# Mutating a minibinder against an HTH Mu-type domain-containing protein

Target, an HTH Mu-type domain-containing protein from Pseudomonadota: MTGELPLTVQVPAEDWAYAQRRIAFMEALLLRVVRERRQLQEWFTAAELAEQRLPGLPGTRAAITRKARRENWLCLPVKRQDRRSVAYHVSALPPRAFDALIARILDLPALDAGSFAIADLPKPQGVAEPVPDNTAPPWVLPLMRILRNEAHGDLSLAWRTLPDHLAPGTVLPDVHEAARILLRLGLA

Starting binder: SSRFAREFGRELSRLGAQLLSAARFVREQKPDLSREERDRIAADLLAEFRREVDRAYRRLARYFSQ

All structures and effects on binding described here came from computational prediction, not from experiments.

## 1. Positions 35 and 52

The first mutant changed the binder's arginine 35 to glutamate and glutamate 52 to leucine, both in helix 2. Arg35 had sat near the target's own Arg35, and Glu52 against target Arg184.

This mutant was predicted to bind better and became the incumbent. Glu35 found no steady partner, while Leu52 met target Leu183. Relief of charge repulsion, the new hydrophobic contact, or both may have helped.

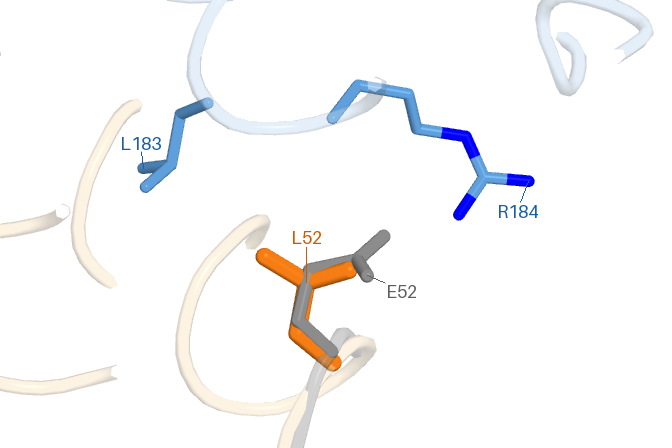
Glutamate 52 to leucine beside target Leu183 and Arg184, with the old side chain gray, the new one orange and target residues blue. Only one of the repeated predictions is pictured each time, with dashes for its possible hydrogen bonds; the discussion ignores those that don't recur across predictions.

## 2. Positions 25 and 42

Phenylalanine 25 was changed to glutamate and alanine 42 to tyrosine. Phe25, in helix 1, had nestled among target Leu155, Ser156, Trp159, Val175 and Ala179; Ala42 had touched target Val34.

Predicted binding was far worse. Glu25 lost the whole patch, though Tyr42 added target Leu30. A charge probably could not replace an aromatic ring on this largely hydrophobic surface.

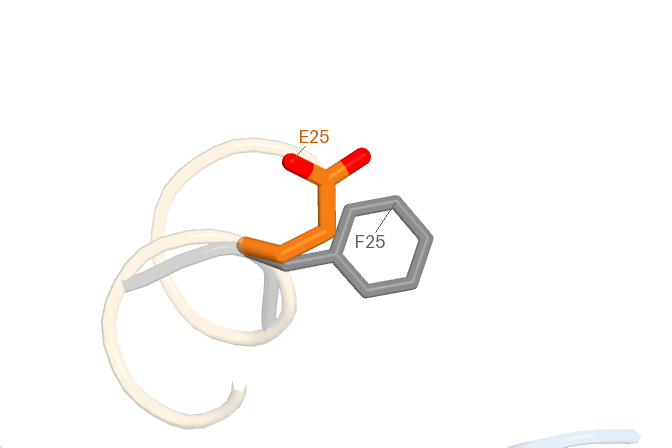
Phenylalanine 25 to glutamate, with the old binder laid onto the new pose and no target residue near enough to draw.

## 3. Positions 4 and 21

Next came phenylalanine 4 to methionine and serine 21 to arginine. Phe4 had rested on target Val9 and Val11, and Ser21 had hydrogen-bonded to the backbone of target Ala188.

The pair was predicted to bind better and was carried forward. Met4 kept both valines, while Arg21 bonded to the backbone of target Gly153. Arginine's reach may have helped, although neither mutation was tried alone.

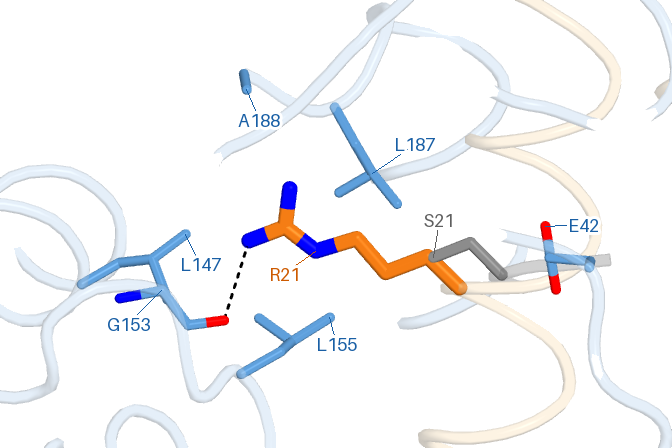
Serine 21 to arginine, with target Glu42, Gly153 and Ala188 among the residues shown.

## 4. Positions 8 and 26

This mutant took phenylalanine 8 to leucine and valine 26 to tryptophan. Phe8 had lain against target Trp16 and Ala19, and Val26 against target Val175.

It was predicted to bind worse than the incumbent. Leu8 only grazed Ala19, while Trp26 added target His176. The lost ring at position 8, or excess bulk at 26, may have been responsible.

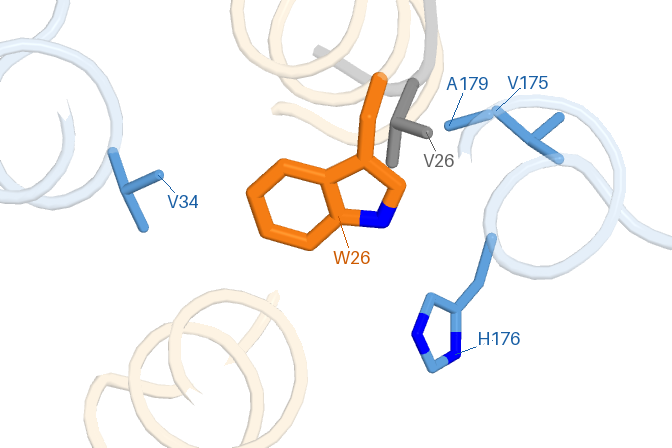
Valine 26 to tryptophan near target Val34, Val175, His176 and Ala179.

## 5. Positions 18 and 48

Glutamine 18 was mutated to phenylalanine and glutamate 48 to alanine. Gln18 had touched target Gly186; Glu48 had lain along target Leu183 and formed a salt bridge with target Arg184.

The prediction was for far worse binding. Phe18 spread over target Leu182, Leu183, Leu187 and Ala188, but Ala48 kept only Leu183. The added hydrophobic contact apparently could not make up for the lost polar groups.

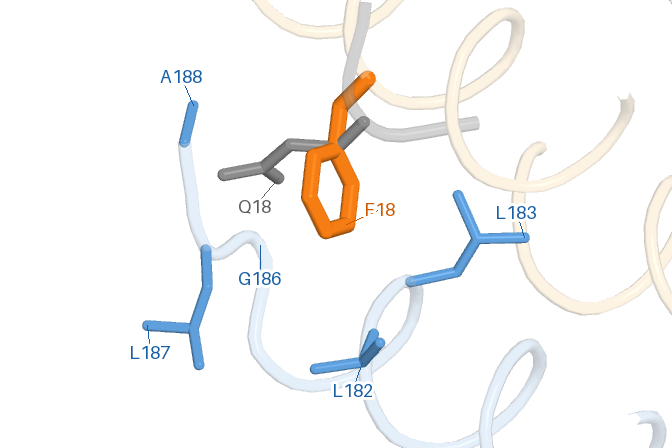
Glutamine 18 to phenylalanine beside target Leu182, Leu183, Gly186, Leu187 and Ala188.

## 6. Positions 4 and 10

Here the mutations were methionine 4 to isoleucine and arginine 10 to lysine. Met4 had covered target Val9 and Val11, whereas Arg10 had only brushed target Glu71 and Asn72.

The mutant was predicted to bind worse. Ile4 scarcely reached the valines, and Lys10 had no steady contact. Isoleucine, shorter and branched near the backbone, may have fitted less well.

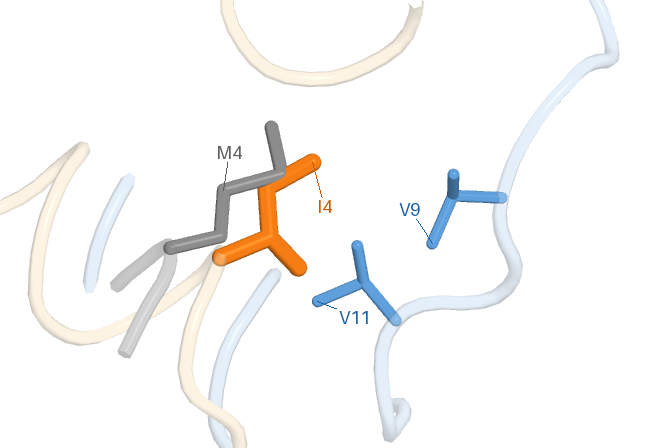
Methionine 4 to isoleucine next to target Val9 and Val11.

## 7. Positions 13 and 20

Serine 13 was changed to alanine and leucine 20 to arginine. Ser13 had touched target Leu74 and hydrogen-bonded to target Ser91. Leu20 had sat among target Met26, Leu29, Leu30 and Glu42.

Binding was predicted to be far worse. Ala13 touched target Leu74 and His89 but lacked a hydroxyl. Arg20 met target Val33 and formed a salt bridge with Glu42, probably a poor trade for leucine's hydrophobic seat.

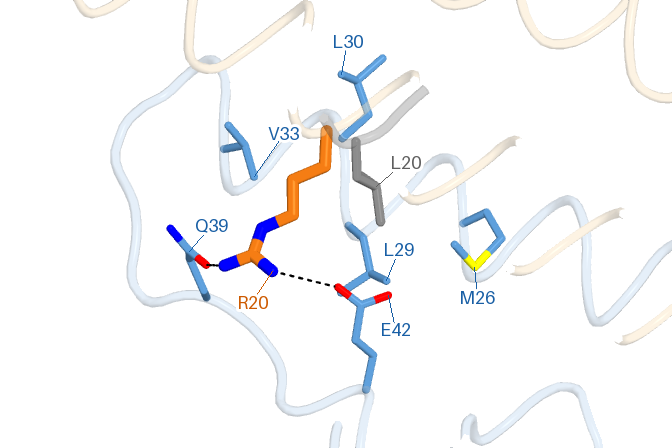
Leucine 20 to arginine, with target Met26, Leu29, Leu30, Val33 and Glu42 nearby.

## 8. Positions 27 and 57

This mutant paired arginine 27 to valine with tyrosine 57 to leucine. Arg27 had lain against the like-charged target Arg37, and Tyr57 against target Leu5 and Trp16.

It was predicted to bind about as well as the incumbent, which stayed. Val27 touched target Val34, and Leu57 kept tyrosine's partners. Both positions seemed tolerant, unless opposite effects cancelled.

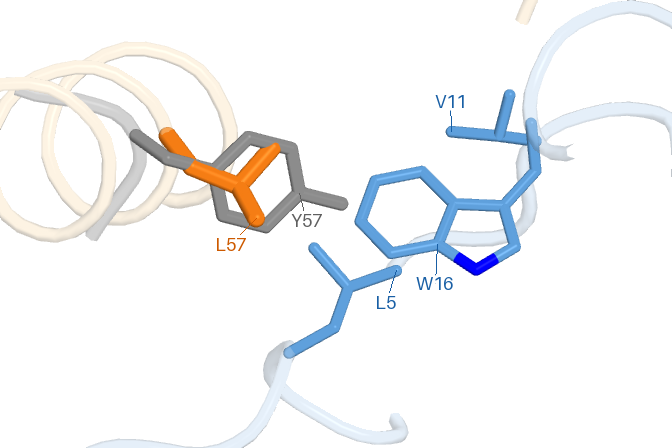
Tyrosine 57 to leucine beside target Leu5, Val11 and Trp16.

## 9. Positions 27 and 43

Arginine 27, still facing target Arg37, was changed to aspartate, and alanine 43 to valine. Ala43 had touched target Leu121 and Pro122.

Worse binding was predicted. Yet Asp27 formed a salt bridge with Arg37, and Val43 added target Pro124. These contacts did not explain the result, though both new residues generally suit helices less well.

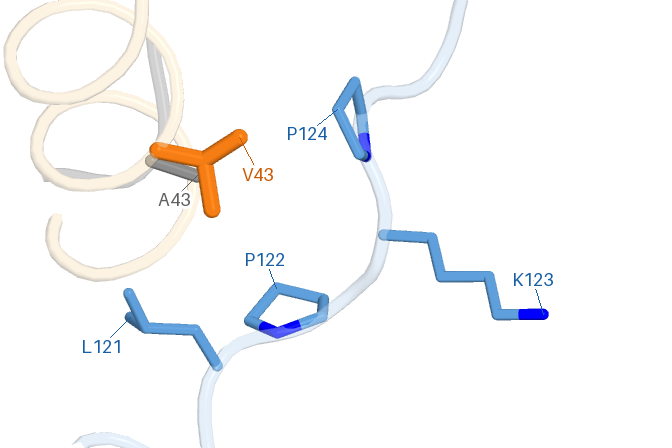
Alanine 43 to valine beside target Leu121, Pro122, Lys123 and Pro124.

## 10. Positions 13 and 18

The next mutations were serine 13 to aspartate and glutamine 18 to leucine. Ser13 had contacted target Leu74 and Ser91, and Gln18 target Gly186.

Together they were predicted to bind far worse. Asp13 formed a salt bridge with target Arg22, and Leu18 extended to target Leu187 and Ala188. The gains did not account for the outcome, but as in mutant 5, a hydrophobic residue may have been unsuitable at position 18.

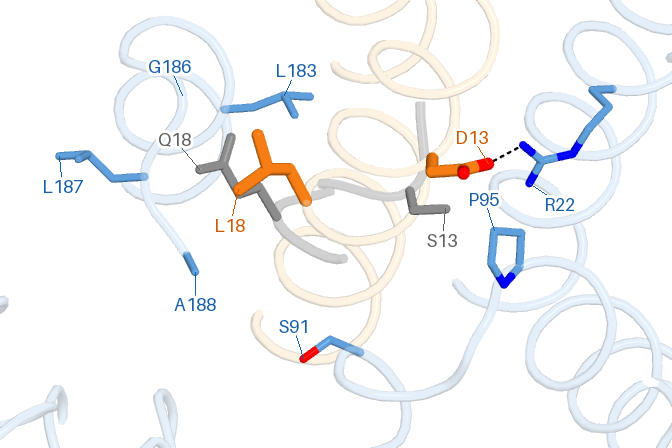
Glutamine 18 to leucine and serine 13 to aspartate, with target Arg22, Ser91, Gly186 and Leu187 among those drawn.

## 11. Positions 13, 26, 41 and 61

This mutant combined serine 13 to leucine, valine 26 to leucine, isoleucine 41 to valine and alanine 61 to leucine. On the target, Ser13 had met Leu74 and Ser91, Val26 had touched Val175, Ile41 had spanned Val34 and His176, and Ala61 had skimmed Pro6 and Val9.

Its predicted binding was far worse. Leu13 moved to target Phe98, Leu26 added His176 and Ala179, Val41 lost Val34, and Leu61 stayed peripheral. Every replacement of Ser13 had accompanied a large decline, suggesting that a small hydroxyl suited the site, though other mutations were always present.

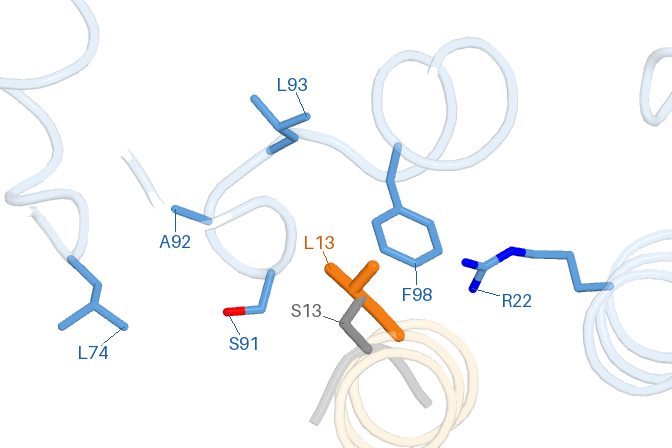
Serine 13 to leucine near target Arg22, Leu74, Ser91 and Phe98.

## 12. Positions 8, 14, 40 and 44

The changes were phenylalanine 8 to glycine, arginine 14 to leucine, arginine 40 to valine and aspartate 44 to proline. Phe8 had contacted target Trp16 and Ala19, and both arginines had been marginal. Asp44 had hydrogen-bonded to target His176 and the Gln125 backbone, and paired with target Arg180.

The mutant was predicted to bind far worse. It could not be placed reliably on the target, so its contacts were unknown. Glycine and proline plausibly destabilized the helices while removing useful side chains.

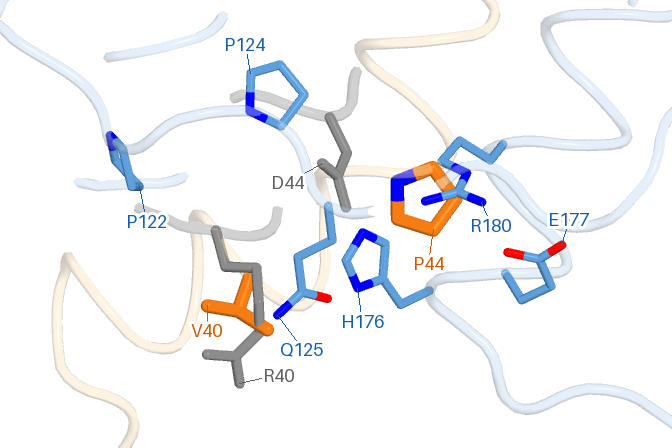
Aspartate 44 to proline and arginine 40 to valine, laid onto the earlier design's pose near target Gln125, His176 and Arg180.

## 13. Positions 18 and 44

Glutamine 18, beside target Gly186, was mutated to arginine. Aspartate 44, which had linked target Gln125, His176 and Arg180, was mutated to glutamate.

This combination was predicted to bind worse. Arg18 hydrogen-bonded to the backbone of target Leu183 and Arg184, but Glu44 touched only target Pro124. The polar network seemed to depend on aspartate's length as well as its charge.

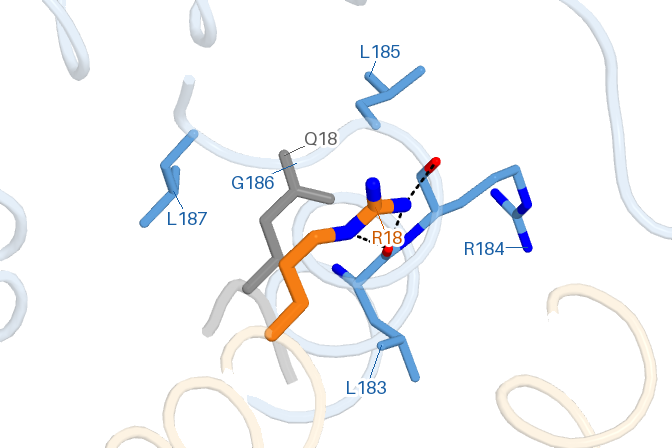
Glutamine 18 to arginine alongside target Leu183, Arg184 and Gly186.

## 14. Positions 20, 48, 58 and 61

This mutant carried leucine 20 to isoleucine, glutamate 48 to tyrosine, arginine 58 to methionine and alanine 61 to tryptophan. Leu20 had contacted target Met26, Leu29, Leu30 and Glu42, and Glu48 had paired with target Arg184. Arg58 and Ala61 had lightly touched the target's N-terminal stretch.

Predicted binding came out worse. Ile20 touched only target Leu29 and Leu40, and Tyr48 exchanged the salt bridge for a hydrogen bond. Met58 had no steady partner, while Trp61 reached target Pro6 and Gln10. The losses at 20 and 48 may have outweighed that gain.

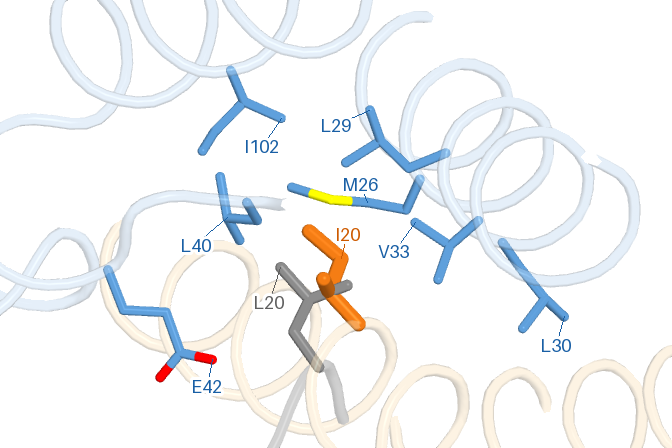
Leucine 20 to isoleucine among target Met26, Leu29, Leu30 and Leu40.

## 15. Positions 4, 22, 46 and 57

Here methionine 4 to phenylalanine accompanied alanine 22 to leucine, leucine 46 to tryptophan and tyrosine 57 to asparagine. On the target, Met4 had covered Val9 and Val11, Ala22 had hardly reached Ala179, Leu46 had touched Glu27 and Leu30, and Tyr57 had met Leu5 and Trp16.

The mutant was predicted to bind better and replaced the incumbent. Leu22 settled against target Ala179, Leu182 and Leu183, and Trp46 added target Ile23, Met26 and Leu121. Phe4 kept the valines, and Asn57 hydrogen-bonded to the backbone of target Pro6. Filling spare hydrophobic space was a likely reason, though no mutation was isolated.

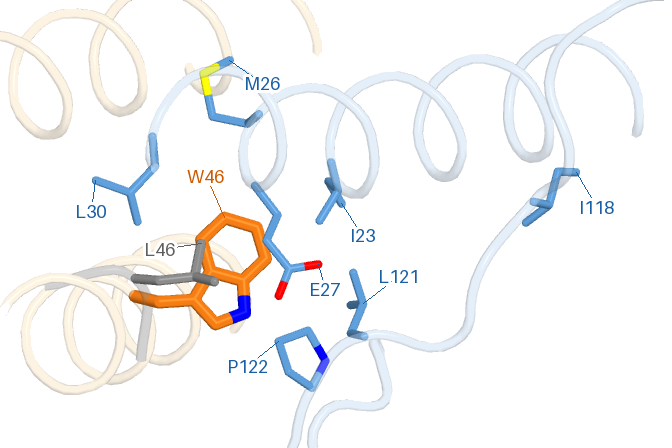
Leucine 46 to tryptophan among target Ile23, Met26, Glu27, Leu30 and Leu121.

## 16. Positions 35, 48, 49 and 50

The mutations were glutamate 35 to aspartate, glutamate 48 to glutamine, phenylalanine 49 to leucine and arginine 50 to histidine. Glu35 had lacked a steady partner, Glu48 had paired with target Arg184, Phe49 had touched target Met26, and Arg50 had contacted target Gly3 and Ile23.

Far worse binding was predicted. Asp35 remained unengaged, Leu49 kept Met26, His50 shifted to target Met1, and Gln48 retained only target Leu183. As with alanine and tyrosine at position 48, losing the negative charge probably contributed.

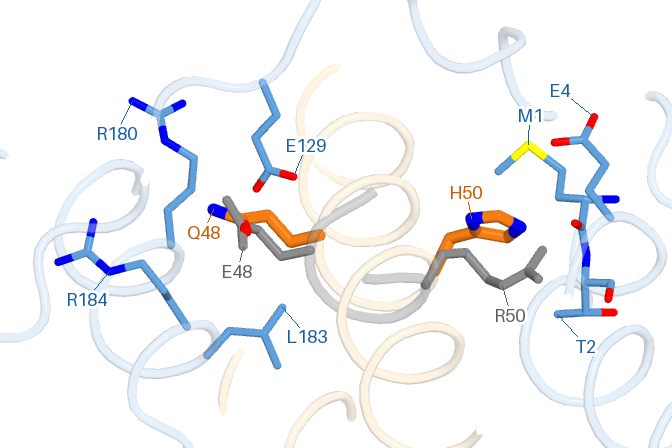
Glutamate 48 to glutamine and arginine 50 to histidine, with target Met1, Leu183 and Arg184 among those shown.

## The final design

Mutant 15 was the best overall and was predicted to bind far better than the starting binder. It carried Arg21, Leu22, Glu35, Trp46, Leu52 and Asn57, with the original Phe4 restored.

Final binder: SSRFAREFGRELSRLGAQLLRLARFVREQKPDLSEEERDRIAADLWAEFRRLVDRANRRLARYFSQ

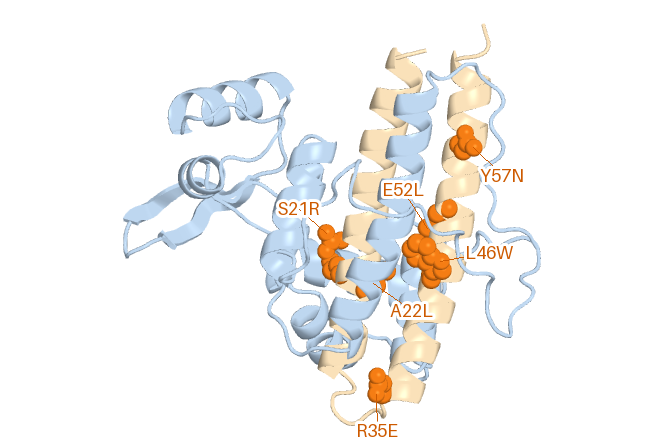
The final complex, with the target pale blue, the binder pale orange and side chains differing from the start as orange spheres.

## What this target wants

Mutations always came in groups, so each preference is an inference. The predictions favored a broad hydrophobic face on the binder. Leu20 and Trp46 covered the target helix around Leu30, Leu22 and Leu52 met target Leu183, and Phe25 lay against target Trp159 and Val175. Phe8 reached target Trp16, while phenylalanine or methionine at position 4 covered target Val9 and Val11.

They also favored particular polar side chains: Asp44 by target His176 and Arg180, Glu48 by target Arg184, Gln18 by target Gly186, and Arg21, which finally paired with target Glu42. Serine was preferred at 13, although its partner shifted between target Ser91 and Arg22. Position 57 accepted varied chemistry.

The predictions disfavored charges at binder positions 20 and 25, smaller residues at 8, larger ones at 26, hydrophobic ones at 18, a neutral residue at 48, and glycine or proline within the helices. A new salt bridge or extra contact did not by itself ensure better predicted binding.